Designing a minibinder against a UspA domain-containing protein

Three arginines in a row close the chain of this target, a UspA domain-containing protein from Verrucomicrobiota. They give one end of the binding site a strong positive charge, while apolar and aromatic residues make up much of the rest. An 83-residue minibinder has to satisfy both. The structures and the outcomes below are all computed, and no experiment stands behind them.

Target sequence: MNTHRPDIRSVLGRVKASYPRIQHLLVPLDFSGKSRQALRYAVPLAQKFSAKVHLVHVLRPGRKADRMDLPRRQEEAWRRLVAMAARLLPPRLPTGNLVLTGEPARQILAAAAKLDADLIVLTTKGHGGLKRMLLGSTAEYVMRHAPCPVVSIRRR

Starting design: MLDLEPGKVYVLYKSKDLTVRFIPLDSDNRRGVVILESKDEEIELHFTAPQSAVVMFQFKDGDKKYKITVSADLDDAVYEIEI

Folding the sequences together gives this model.
Amino acid sequence: MNTHRPDIRSVLGRVKASYPRIQHLLVPLDFSGKSRQALRYAVPLAQKFSAKVHLVHVLRPGRKADRMDLPRRQEEAWRRLVAMAARLLPPRLPTGNLVLTGEPARQILAAAAKLDADLIVLTTKGHGGLKRMLLGSTAEYVMRHAPCPVVSIRRR
Amino acid sequence: MLDLEPGKVYVLYKSKDLTVRFIPLDSDNRRGVVILESKDEEIELHFTAPQSAVVMFQFKDGDKKYKITVSADLDDAVYEIEI
Repeated sequence: MNTHRPDIRSVLGRVKASYPRIQHLLVPLDFSGKSRQALRYAVPLAQKFSAKVHLVHVLRPGRKADRMDLPRRQEEAWRRLVAMAARLLPPRLPTGNLVLTGEPARQILAAAAKLDADLIVLTTKGHGGLKRMLLGSTAEYVMRHAPCPVVSIRRR
Repeated sequence: MLDLEPGKVYVLYKSKDLTVRFIPLDSDNRRGVVILESKDEEIELHFTAPQSAVVMFQFKDGDKKYKITVSADLDDAVYEIEI
């Protein structure tokens, strides 16, 4: 029985049956200038599909001394996330803010599953356009295991 | 006809200011990536078929504004790109 794996060039003219409904976009952030670029991409998508944008920041629990300060760190991160949303997102865009604690890639993936995310939008760090980052980076792990498509952005 | 070769780079569109590539990553899992490269940005959209997704990219290349729509069909690994 033949495998139906069409040539990419031949698929450009095919009629799509339907677009999926996009209701939930997940945007992981680390508060860097590069991570904020993901928001500038996510906002037009969310507006087009009338979708909710979920901003997620994952705190690592850190060493023992850092753990004693975790409630303050969580509150600070939440305040920064809310402030960023107010500055960068349209006022009427539905938004959720999440501060999670744990290993970043696993927490991002768990959040995507729990929220039934339809798309993850993140930025990557690295060099070279076509070269893949190795196992161990947050972005690479998320792209490999996400329950939905992932958009990654890298500015030059 | 031709099966897509994992890891092979397929150039879908190329101009002076924009290149669009597709790389099938795993034929068994039907994973793939679409890469849009301009002077200012590189954008990768990672898919895992049979996921259905419609993703739109907006960016500038010179004075022109581009909108690229990528969609996939759950029953086929069909990718549609409009520029």

The arginines are Arg154, Arg155 and Arg156. In the starting design, the binder's strand 4 runs along this part of the target, where Glu42 pairs with Arg154 through both backbone and charge. Strand 5 covers apolar ground that includes the target's Tyr41 and Val151. Each trial mutates the current lead, which at first is the starting design.

1. Problem: Asp26→Glu lengthens an acidic side chain in a loop, and His46→Ala trims a ring in strand 4. Does the binder need that ring? Solution: Predicted affinity hardly changes, so the starting design remains the current lead. His46 packs against the target's Met143 and shares a backbone-to-backbone hydrogen bond with Val150, and Ala46 keeps both contacts. Residue 26 has no steady target contact either way. The pose shifts, and Gln51, Ala53 and Val54 each lose a contact. Backbone pairing does not rely on the histidine ring, which may be why its removal is tolerated.

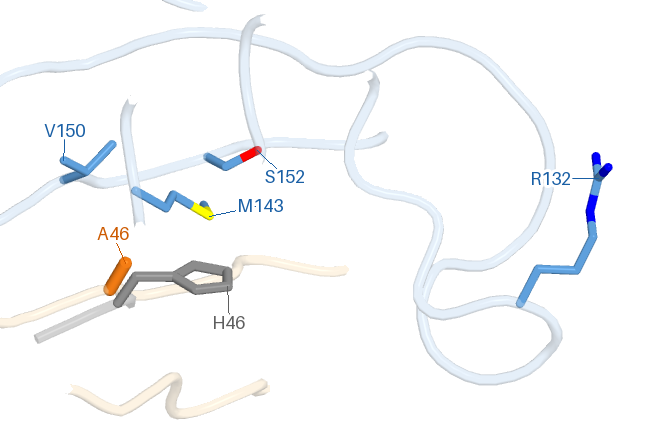
Close-up of His46→Ala, with the old side chain in gray, the new one in orange and the target's Arg132, Met143, Val150 and Ser152 in blue. Each close-up shows one of several predicted models, with close polar atoms joined by dashes; the text follows the consensus of the predictions, so the two can differ.

2. Problem: Three mutations arrive together: Asn29→Arg and Ser52→Ile in loops, and Ala77→Ile in strand 7. What might two larger apolar side chains offer? Solution: The trio is predicted to strengthen binding and becomes the current lead. Ser52 only grazes the target's Pro20, whereas Ile52 packs against it. Ile77 gains a slight touch on Ile8, and residue 29 stays clear of the target. Glu37 loses its packing on Arg156. Isoleucine's larger apolar surface probably suits Pro20, but the trial cannot divide the credit.

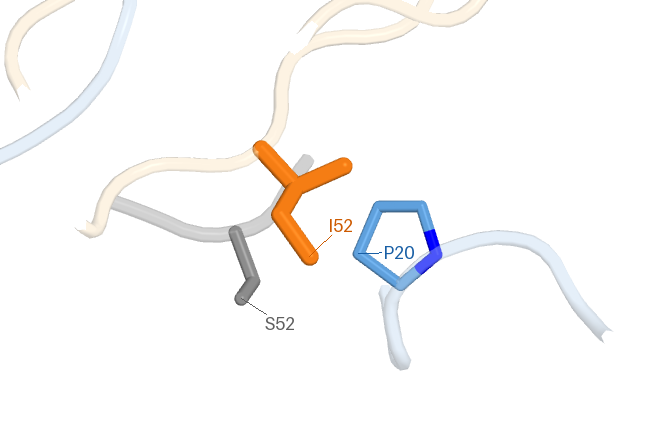
Close-up of Ser52→Ile beside the target's Pro20.

3. Problem: Glu42→Arg and Glu44→Arg reverse two charges in strand 4, while Gln51→Leu makes a loop residue apolar. How will the target's arginines receive them? Solution: By the score this variant is far inferior, and the current lead stays. Glu42 had a salt bridge and backbone pairing with Arg154, Glu44 had backbone pairing with Ser152, and Gln51 reached the backbone of Pro147 while packing on Cys148 and Pro149. The model finds no dependable placement for the variant. An arginine at 42 would probably repel Arg154, although the three effects cannot be separated.

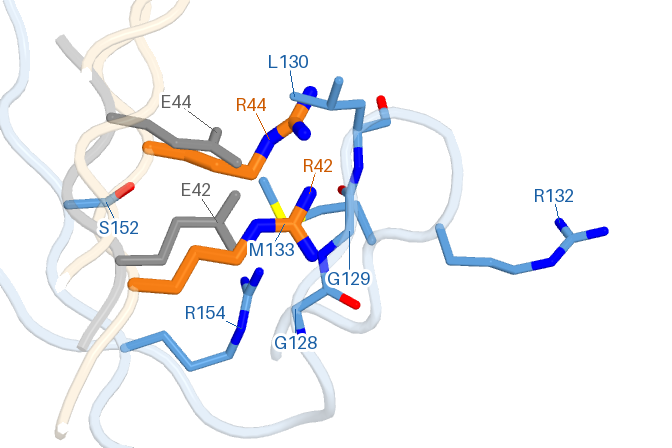
Close-up of Glu42→Arg and Glu44→Arg, the variant laid onto the earlier design's pose, with the target's Gly128, Gly129, Leu130, Arg132, Met133, Ser152 and Arg154.

4. Problem: Ser71→Tyr puts an aromatic ring in strand 6 in place of a small polar side chain. Is there a surface for it to use? Solution: Predicted binding is stronger, and the mutation is carried forward. Ser71 made only light contact with the target's Pro20, while Tyr71 packs on Tyr19, Pro20 and Phe49. The pose also shifts, bringing new packing from the binder's Leu12, Glu37 and Ile77. A large aromatic side chain likely suits this aromatic and apolar patch.

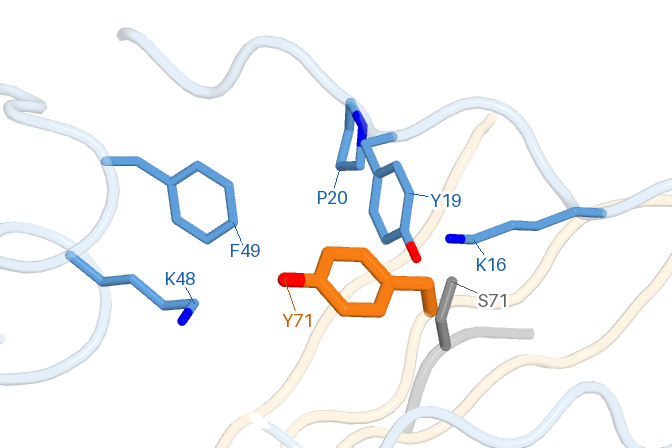
Close-up of Ser71→Tyr, with the target's Lys16, Tyr19, Pro20, Lys48 and Phe49.

5. Problem: Leu45→Phe enlarges an apolar side chain in strand 4. If a ring can help in strand 6, can it help here? Solution: Predicted affinity falls steeply, and the current lead is kept. Leu45 lightly touched the target's Leu119, Pro149, Val150 and Val151. Phe45 packs on Tyr41, Val151 and Ile153, but in a different pose. Those new contacts do not themselves explain the drop; the bulkier ring may simply not fit the earlier arrangement.

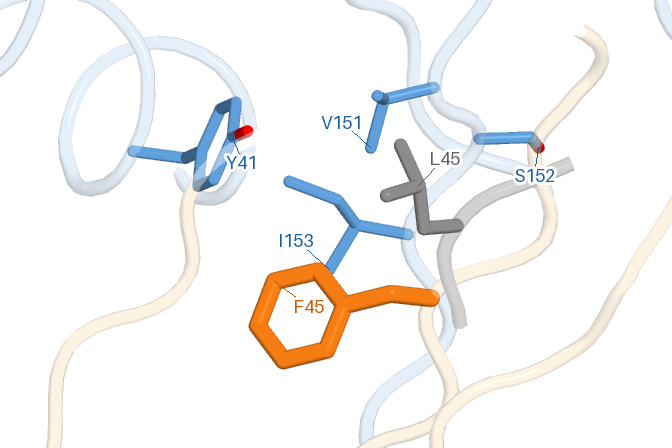
Close-up of Leu45→Phe, the old binder laid onto the new pose, with the target's Tyr41, Val151, Ser152 and Ile153.

6. Problem: Lys39→Val removes a positive charge from a loop, while Phe57→Ala in strand 5 and Val78→Ala in strand 7 both shrink apolar side chains. Can a binder afford to give up bulk? Solution: The combination is superior by the score and becomes the current lead. Residue 39 lightly touches Arg156 before and after. Phe57 gives up its packing on the target's Tyr41, where Glu41 now packs. Val78 packed on Ser10; Ala78 makes only slight contacts, with Ile8, Arg9, Ser10, Val11 and Lys16. Glu42 and Gln51 each lose a contact. Removing lysine may ease repulsion near Arg156, but the contacts do not settle which mutation matters.

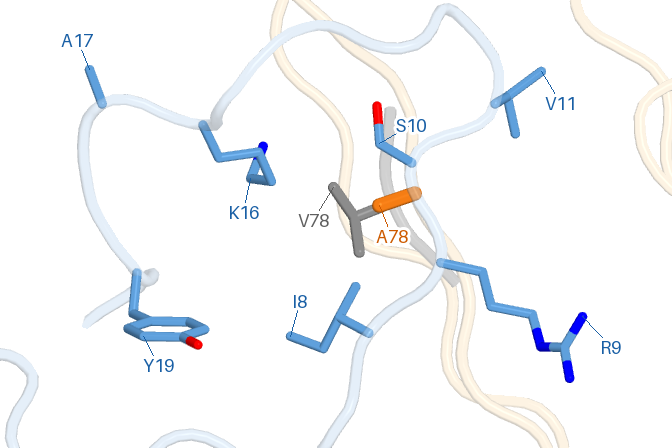
Close-up of Val78→Ala, with the target's Ile8, Arg9, Ser10, Val11, Lys16, Ala17 and Tyr19.

7. Problem: Glu41→Lys reverses a charge in strand 4, Glu44→Asp shortens an acid in the same strand, and Ala78→Glu adds one in strand 7. Which of these would worry you? Solution: Together they are predicted to weaken binding severely, so the current lead stands. Glu41 had a salt bridge with the target's Arg40, a hydrogen bond to Tyr41, and packing on Tyr41 and Arg155. Glu44 paired with the backbone of Ser152, and Ala78 made only slight contacts. No trustworthy pose emerges for the variant. Lysine at 41 would probably repel Arg40, but the other two mutations may share the blame.

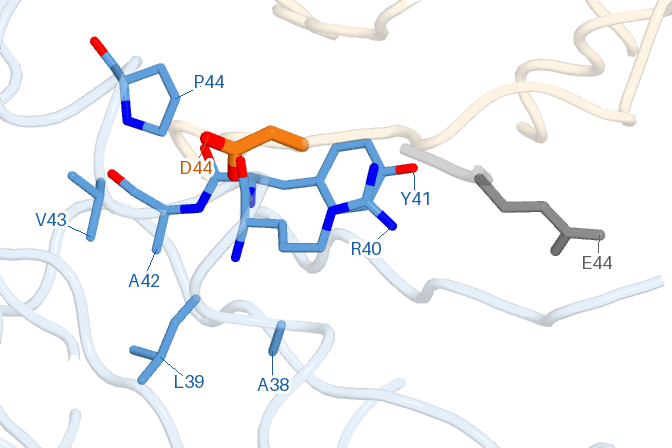
Close-up of Glu44→Asp, the variant laid onto the earlier design's pose, with the target's Ala38, Leu39, Arg40, Tyr41, Ala42, Val43 and Pro44.

8. Problem: Thr48→Pro places a proline in strand 4, at a residue with little role of its own at the interface. Is that position free to change? Solution: Predicted binding is weaker, and the mutation is dropped. Thr48 has no steady target contact, while Pro48 lightly touches Met143, Ala146, Cys148 and Pro149. Gln51 regains its hydrogen bond to the backbone of Pro147, yet Glu41 loses its salt bridge with Arg40. Proline restricts the backbone, which may disturb the strand despite the added touches.

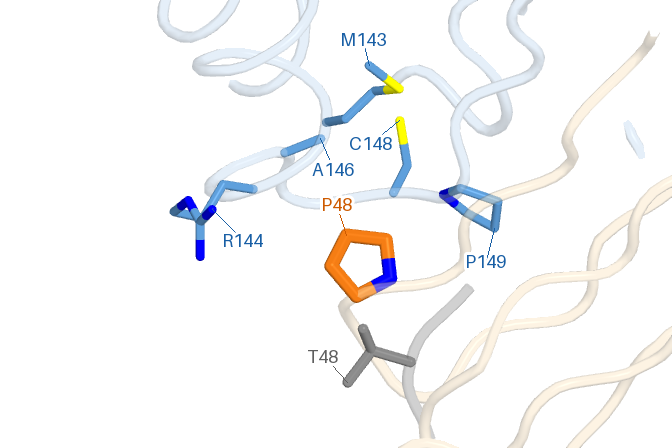
Close-up of Thr48→Pro, with the target's Met143, Arg144, Ala146, Cys148 and Pro149.

9. Problem: Val54→Ile slightly enlarges an apolar side chain in strand 5, and Glu80→Ala removes an acid from strand 7. Is either change small enough to pass? Solution: The pair is far inferior by the score, leaving the current lead in place. Val54 packed on the target's Ile22, Leu45 and Phe49; Glu80 packed on Ile8 and formed a salt bridge with Lys48. The variant's pose cannot be relied on. Alanine cannot replace the charge facing Lys48, a likely cost, though the part played by Ile54 remains unknown.

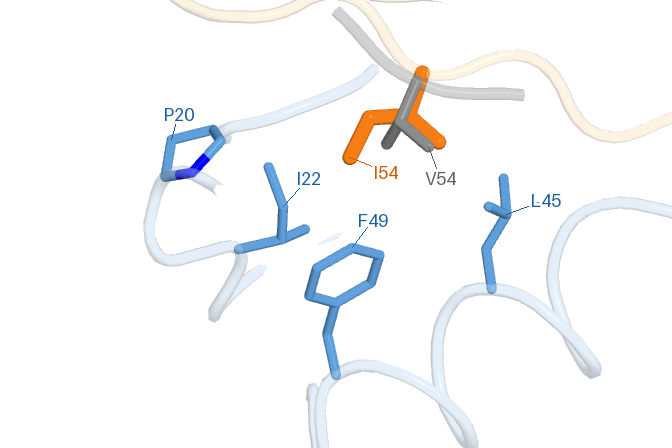
Close-up of Val54→Ile, with the target's Pro20, Ile22, Leu45 and Phe49.

10. Problem: Leu4→Tyr adds a ring in a loop, and Ile43→Val trims an apolar side chain in strand 4. What should stay the same at residue 43? Solution: Predicted affinity rises, and both mutations join the current lead. Val43 retains Ile43's packing on the target's Tyr41 and Ile153, as its apolar character might suggest. Leu4 lightly touched Leu12, but Tyr4 has no steady contact. Glu42 gains packing on Arg156, while Asp75 loses a backbone hydrogen bond to Arg14. These modest exchanges do not clearly account for the gain.

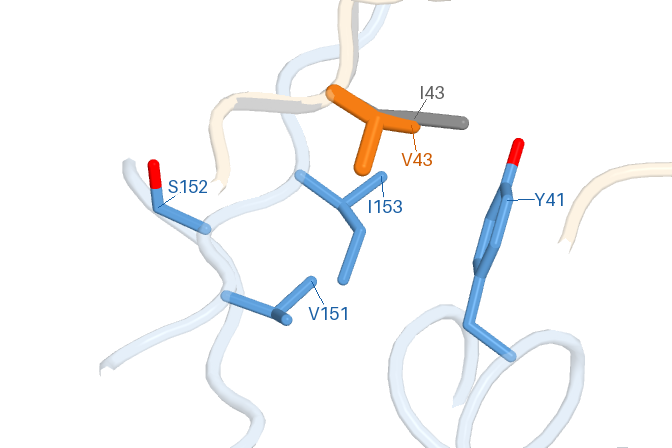
Close-up of Ile43→Val, with the target's Tyr41, Val151, Ser152 and Ile153.

11. Problem: Val55→Gln makes a strand 5 residue polar, while Tyr79→Gln and Glu80→Met alter neighbors in strand 7. What could be lost? Solution: Predicted binding is much weaker, and none of the three is kept. Val55 packed on the target's Val151. Tyr79 packed on Val11 and paired with Arg9 through the backbone. Glu80 packed on Pro6 and Ile8, hydrogen-bonded to Tyr19 and formed a salt bridge with Lys48. The variant has no reliable pose. Methionine lacks the charge to answer Lys48, a plausible part of the loss, but the trial isolates no single cause.

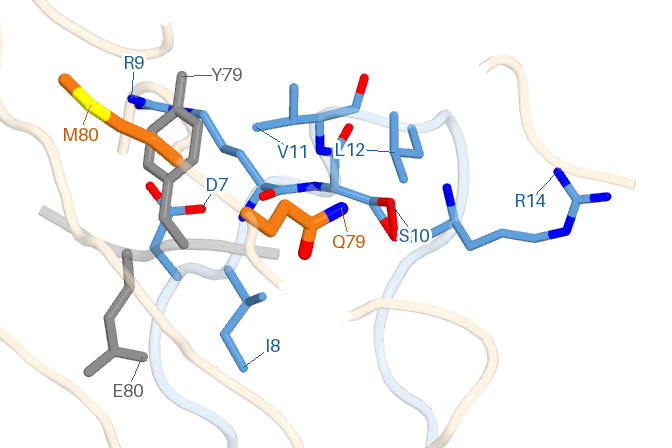
Close-up of Tyr79→Gln and Glu80→Met, the variant laid onto the earlier design's pose, with the target's Asp7, Ile8, Arg9, Ser10, Val11, Leu12 and Arg14.

12. Problem: His46→Tyr brings a larger ring to strand 4, and Ala78→Thr adds a polar group in strand 7. Alanine was tolerated at 46 in the starting design; is tyrosine? Solution: This pair is predicted to weaken binding drastically, so the current lead is unchanged. His46 packed on the target's Met143 and paired with the backbone of Val150, while Ala78 made slight contacts around Ser10. Neither arrangement can be confirmed in the variant, whose placement is uncertain. Tyrosine's extra size may be a burden at 46, but Thr78 could equally be responsible.

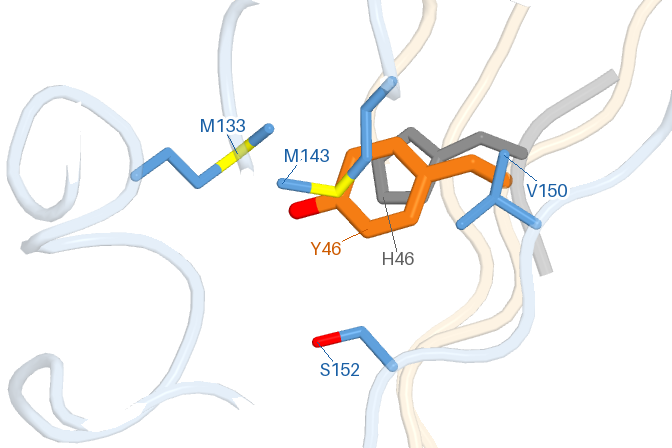
Close-up of His46→Tyr, with the target's Met133, Met143, Val150 and Ser152.

13. Problem: Glu41→Asp shortens an acid in strand 4 without changing its charge, and Ala78→Val restores the starting residue in strand 7. Does keeping the charge protect the design? Solution: Predicted affinity drops sharply, and the current lead survives. Glu41 had been bonded to the target's Arg40 and Tyr41, and Ala78 had only slight contacts. With no dependable pose for the variant, the contacts cannot show which mutation does the damage.

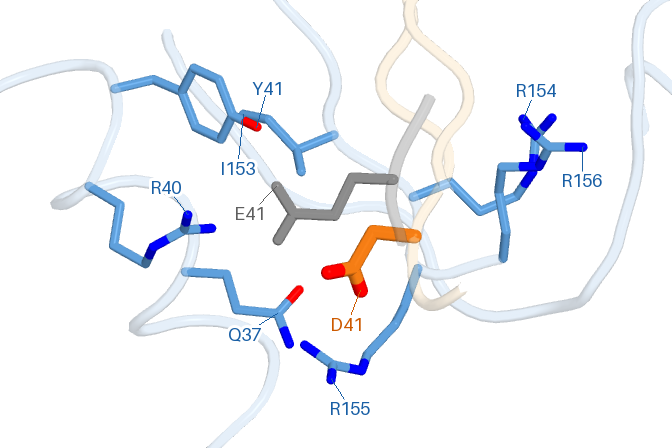
Close-up of Glu41→Asp, the variant laid onto the earlier design's pose, with the target's Gln37, Arg40, Tyr41, Ile153, Arg154, Arg155 and Arg156.

14. Problem: Glu41→Asp now stands alone, with Ala78 left in place. What does the shorter acid do by itself? Solution: It is superior by the score and becomes the current lead. Asp41 keeps the salt bridge with the target's Arg40, the hydrogen bond to Tyr41 and the packing on Tyr41, and adds packing on Ile153. The preserved negative charge likely holds the Arg40 pairing. Aspartate alone therefore does not explain the previous result, which points to Val78 or to the combination.

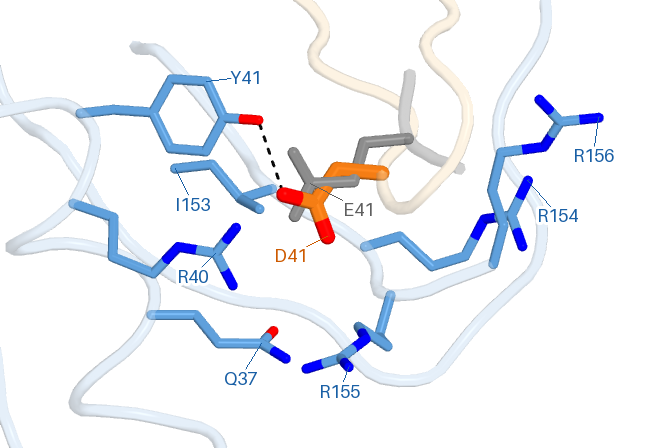
Close-up of Glu41→Asp as a single mutation, with the target's Gln37, Arg40, Tyr41, Ile153, Arg154, Arg155 and Arg156.

15. Problem: Asp26→Glu returns, this time alone, in a loop away from the interface. Can so mild a mutation matter? Solution: Predicted binding is far weaker, and Asp26 stays. It had no steady target contact, and the variant has no reliable pose. The contacts offer no explanation, and the same mutation made little difference alongside His46→Ala in the starting design.

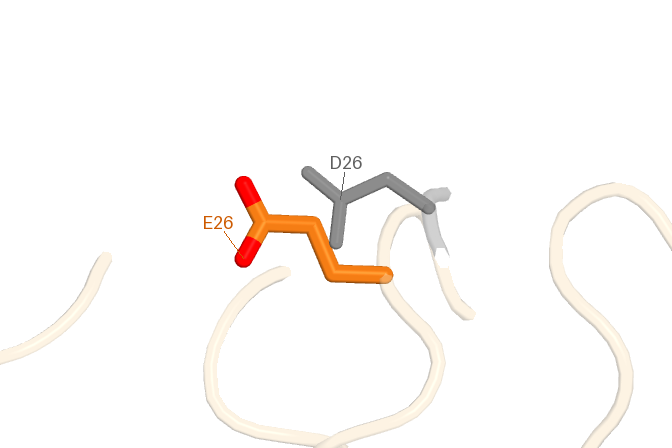
Close-up of Asp26→Glu, the variant laid onto the earlier design's pose, with no target residue near enough to be drawn.

16. Problem: Thr48→Pro comes back in strand 4, joined by Gln58→Pro in strand 5. Could new packing make up for two prolines? Solution: The double mutant is far inferior by the score and is not carried forward. Pro48 packs on the target's Ala146 and Cys148, while residue 58 has no steady contact before or after. The pose shifts: Asp17, Leu18 and Leu36 gain contacts, but Asp41 loses its packing on Tyr41 and Ile153, and Val43 its packing on Ile153. Backbone restriction by proline may again be the cost, though the share due to each is unclear.

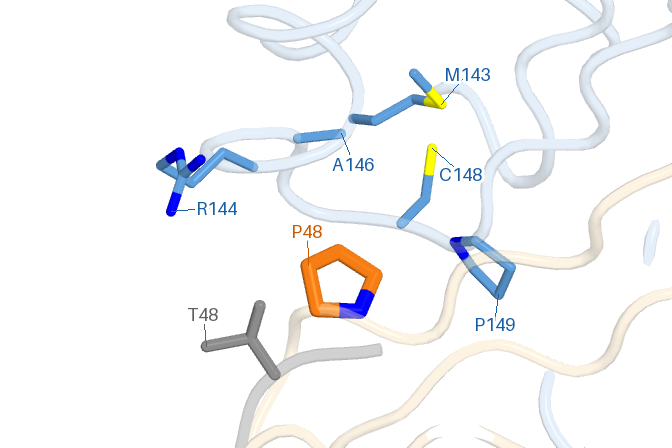
Close-up of Thr48→Pro, the old binder laid onto the new pose, with the target's Met143, Arg144, Ala146, Cys148 and Pro149.

The best design overall is the lead set by Glu41→Asp alone, and its predicted binding is far stronger than that of the starting design.

Final design: MLDYEPGKVYVLYKSKDLTVRFIPLDSDRRRGVVILESVDDEVELHFTAPQIAVVMAQFKDGDKKYKITVYADLDDIAYEIEI

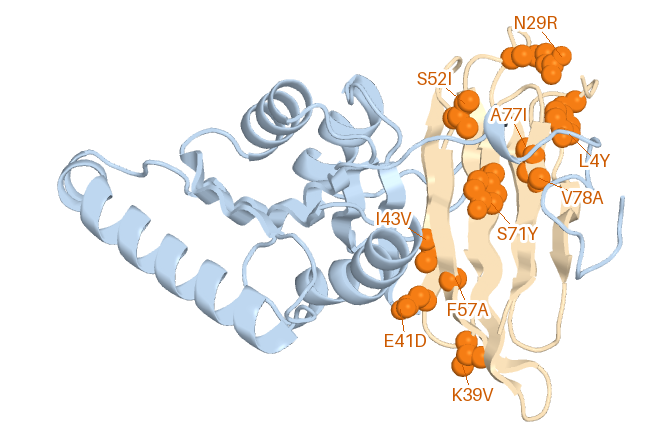
The whole final complex, with the target in pale blue, the binder in pale orange and the side chains that differ from the start as orange spheres.

What does this target want from a binder? The predictions favor acids facing its positive charges: Asp41 toward Arg40, Glu42 toward Arg154 and Glu80 toward Lys48. Reversing the charge at 41 or 42, or removing it at 80, appears only in failed combinations, so the warning is sound chemistry but not an isolated result. At 41, the shorter aspartate is favored over glutamate on its own.

Elsewhere the site favors apolar and aromatic side chains of suitable size. Tyr71 against Tyr19 and Phe49 has the clearest support, because it was tried alone. Ile52 on Pro20 and Val43 on Tyr41 and Ile153 belong to improved combinations. Val54 and Val55 also line the apolar surface, and their replacements failed only in company. Leucine is preferred to phenylalanine at 45, so more bulk is not always better.

Strand 4 also depends on backbone pairing with the target's Val150, Ser152 and Arg154. Proline at 48 is best avoided, as it lowered the prediction both alone and in combination. Ala78 is the prudent choice in the final design: glutamate, threonine and valine there all appeared in failed combinations, though none was tested alone. Asp26 is also best left as it is, for reasons the contacts do not reveal.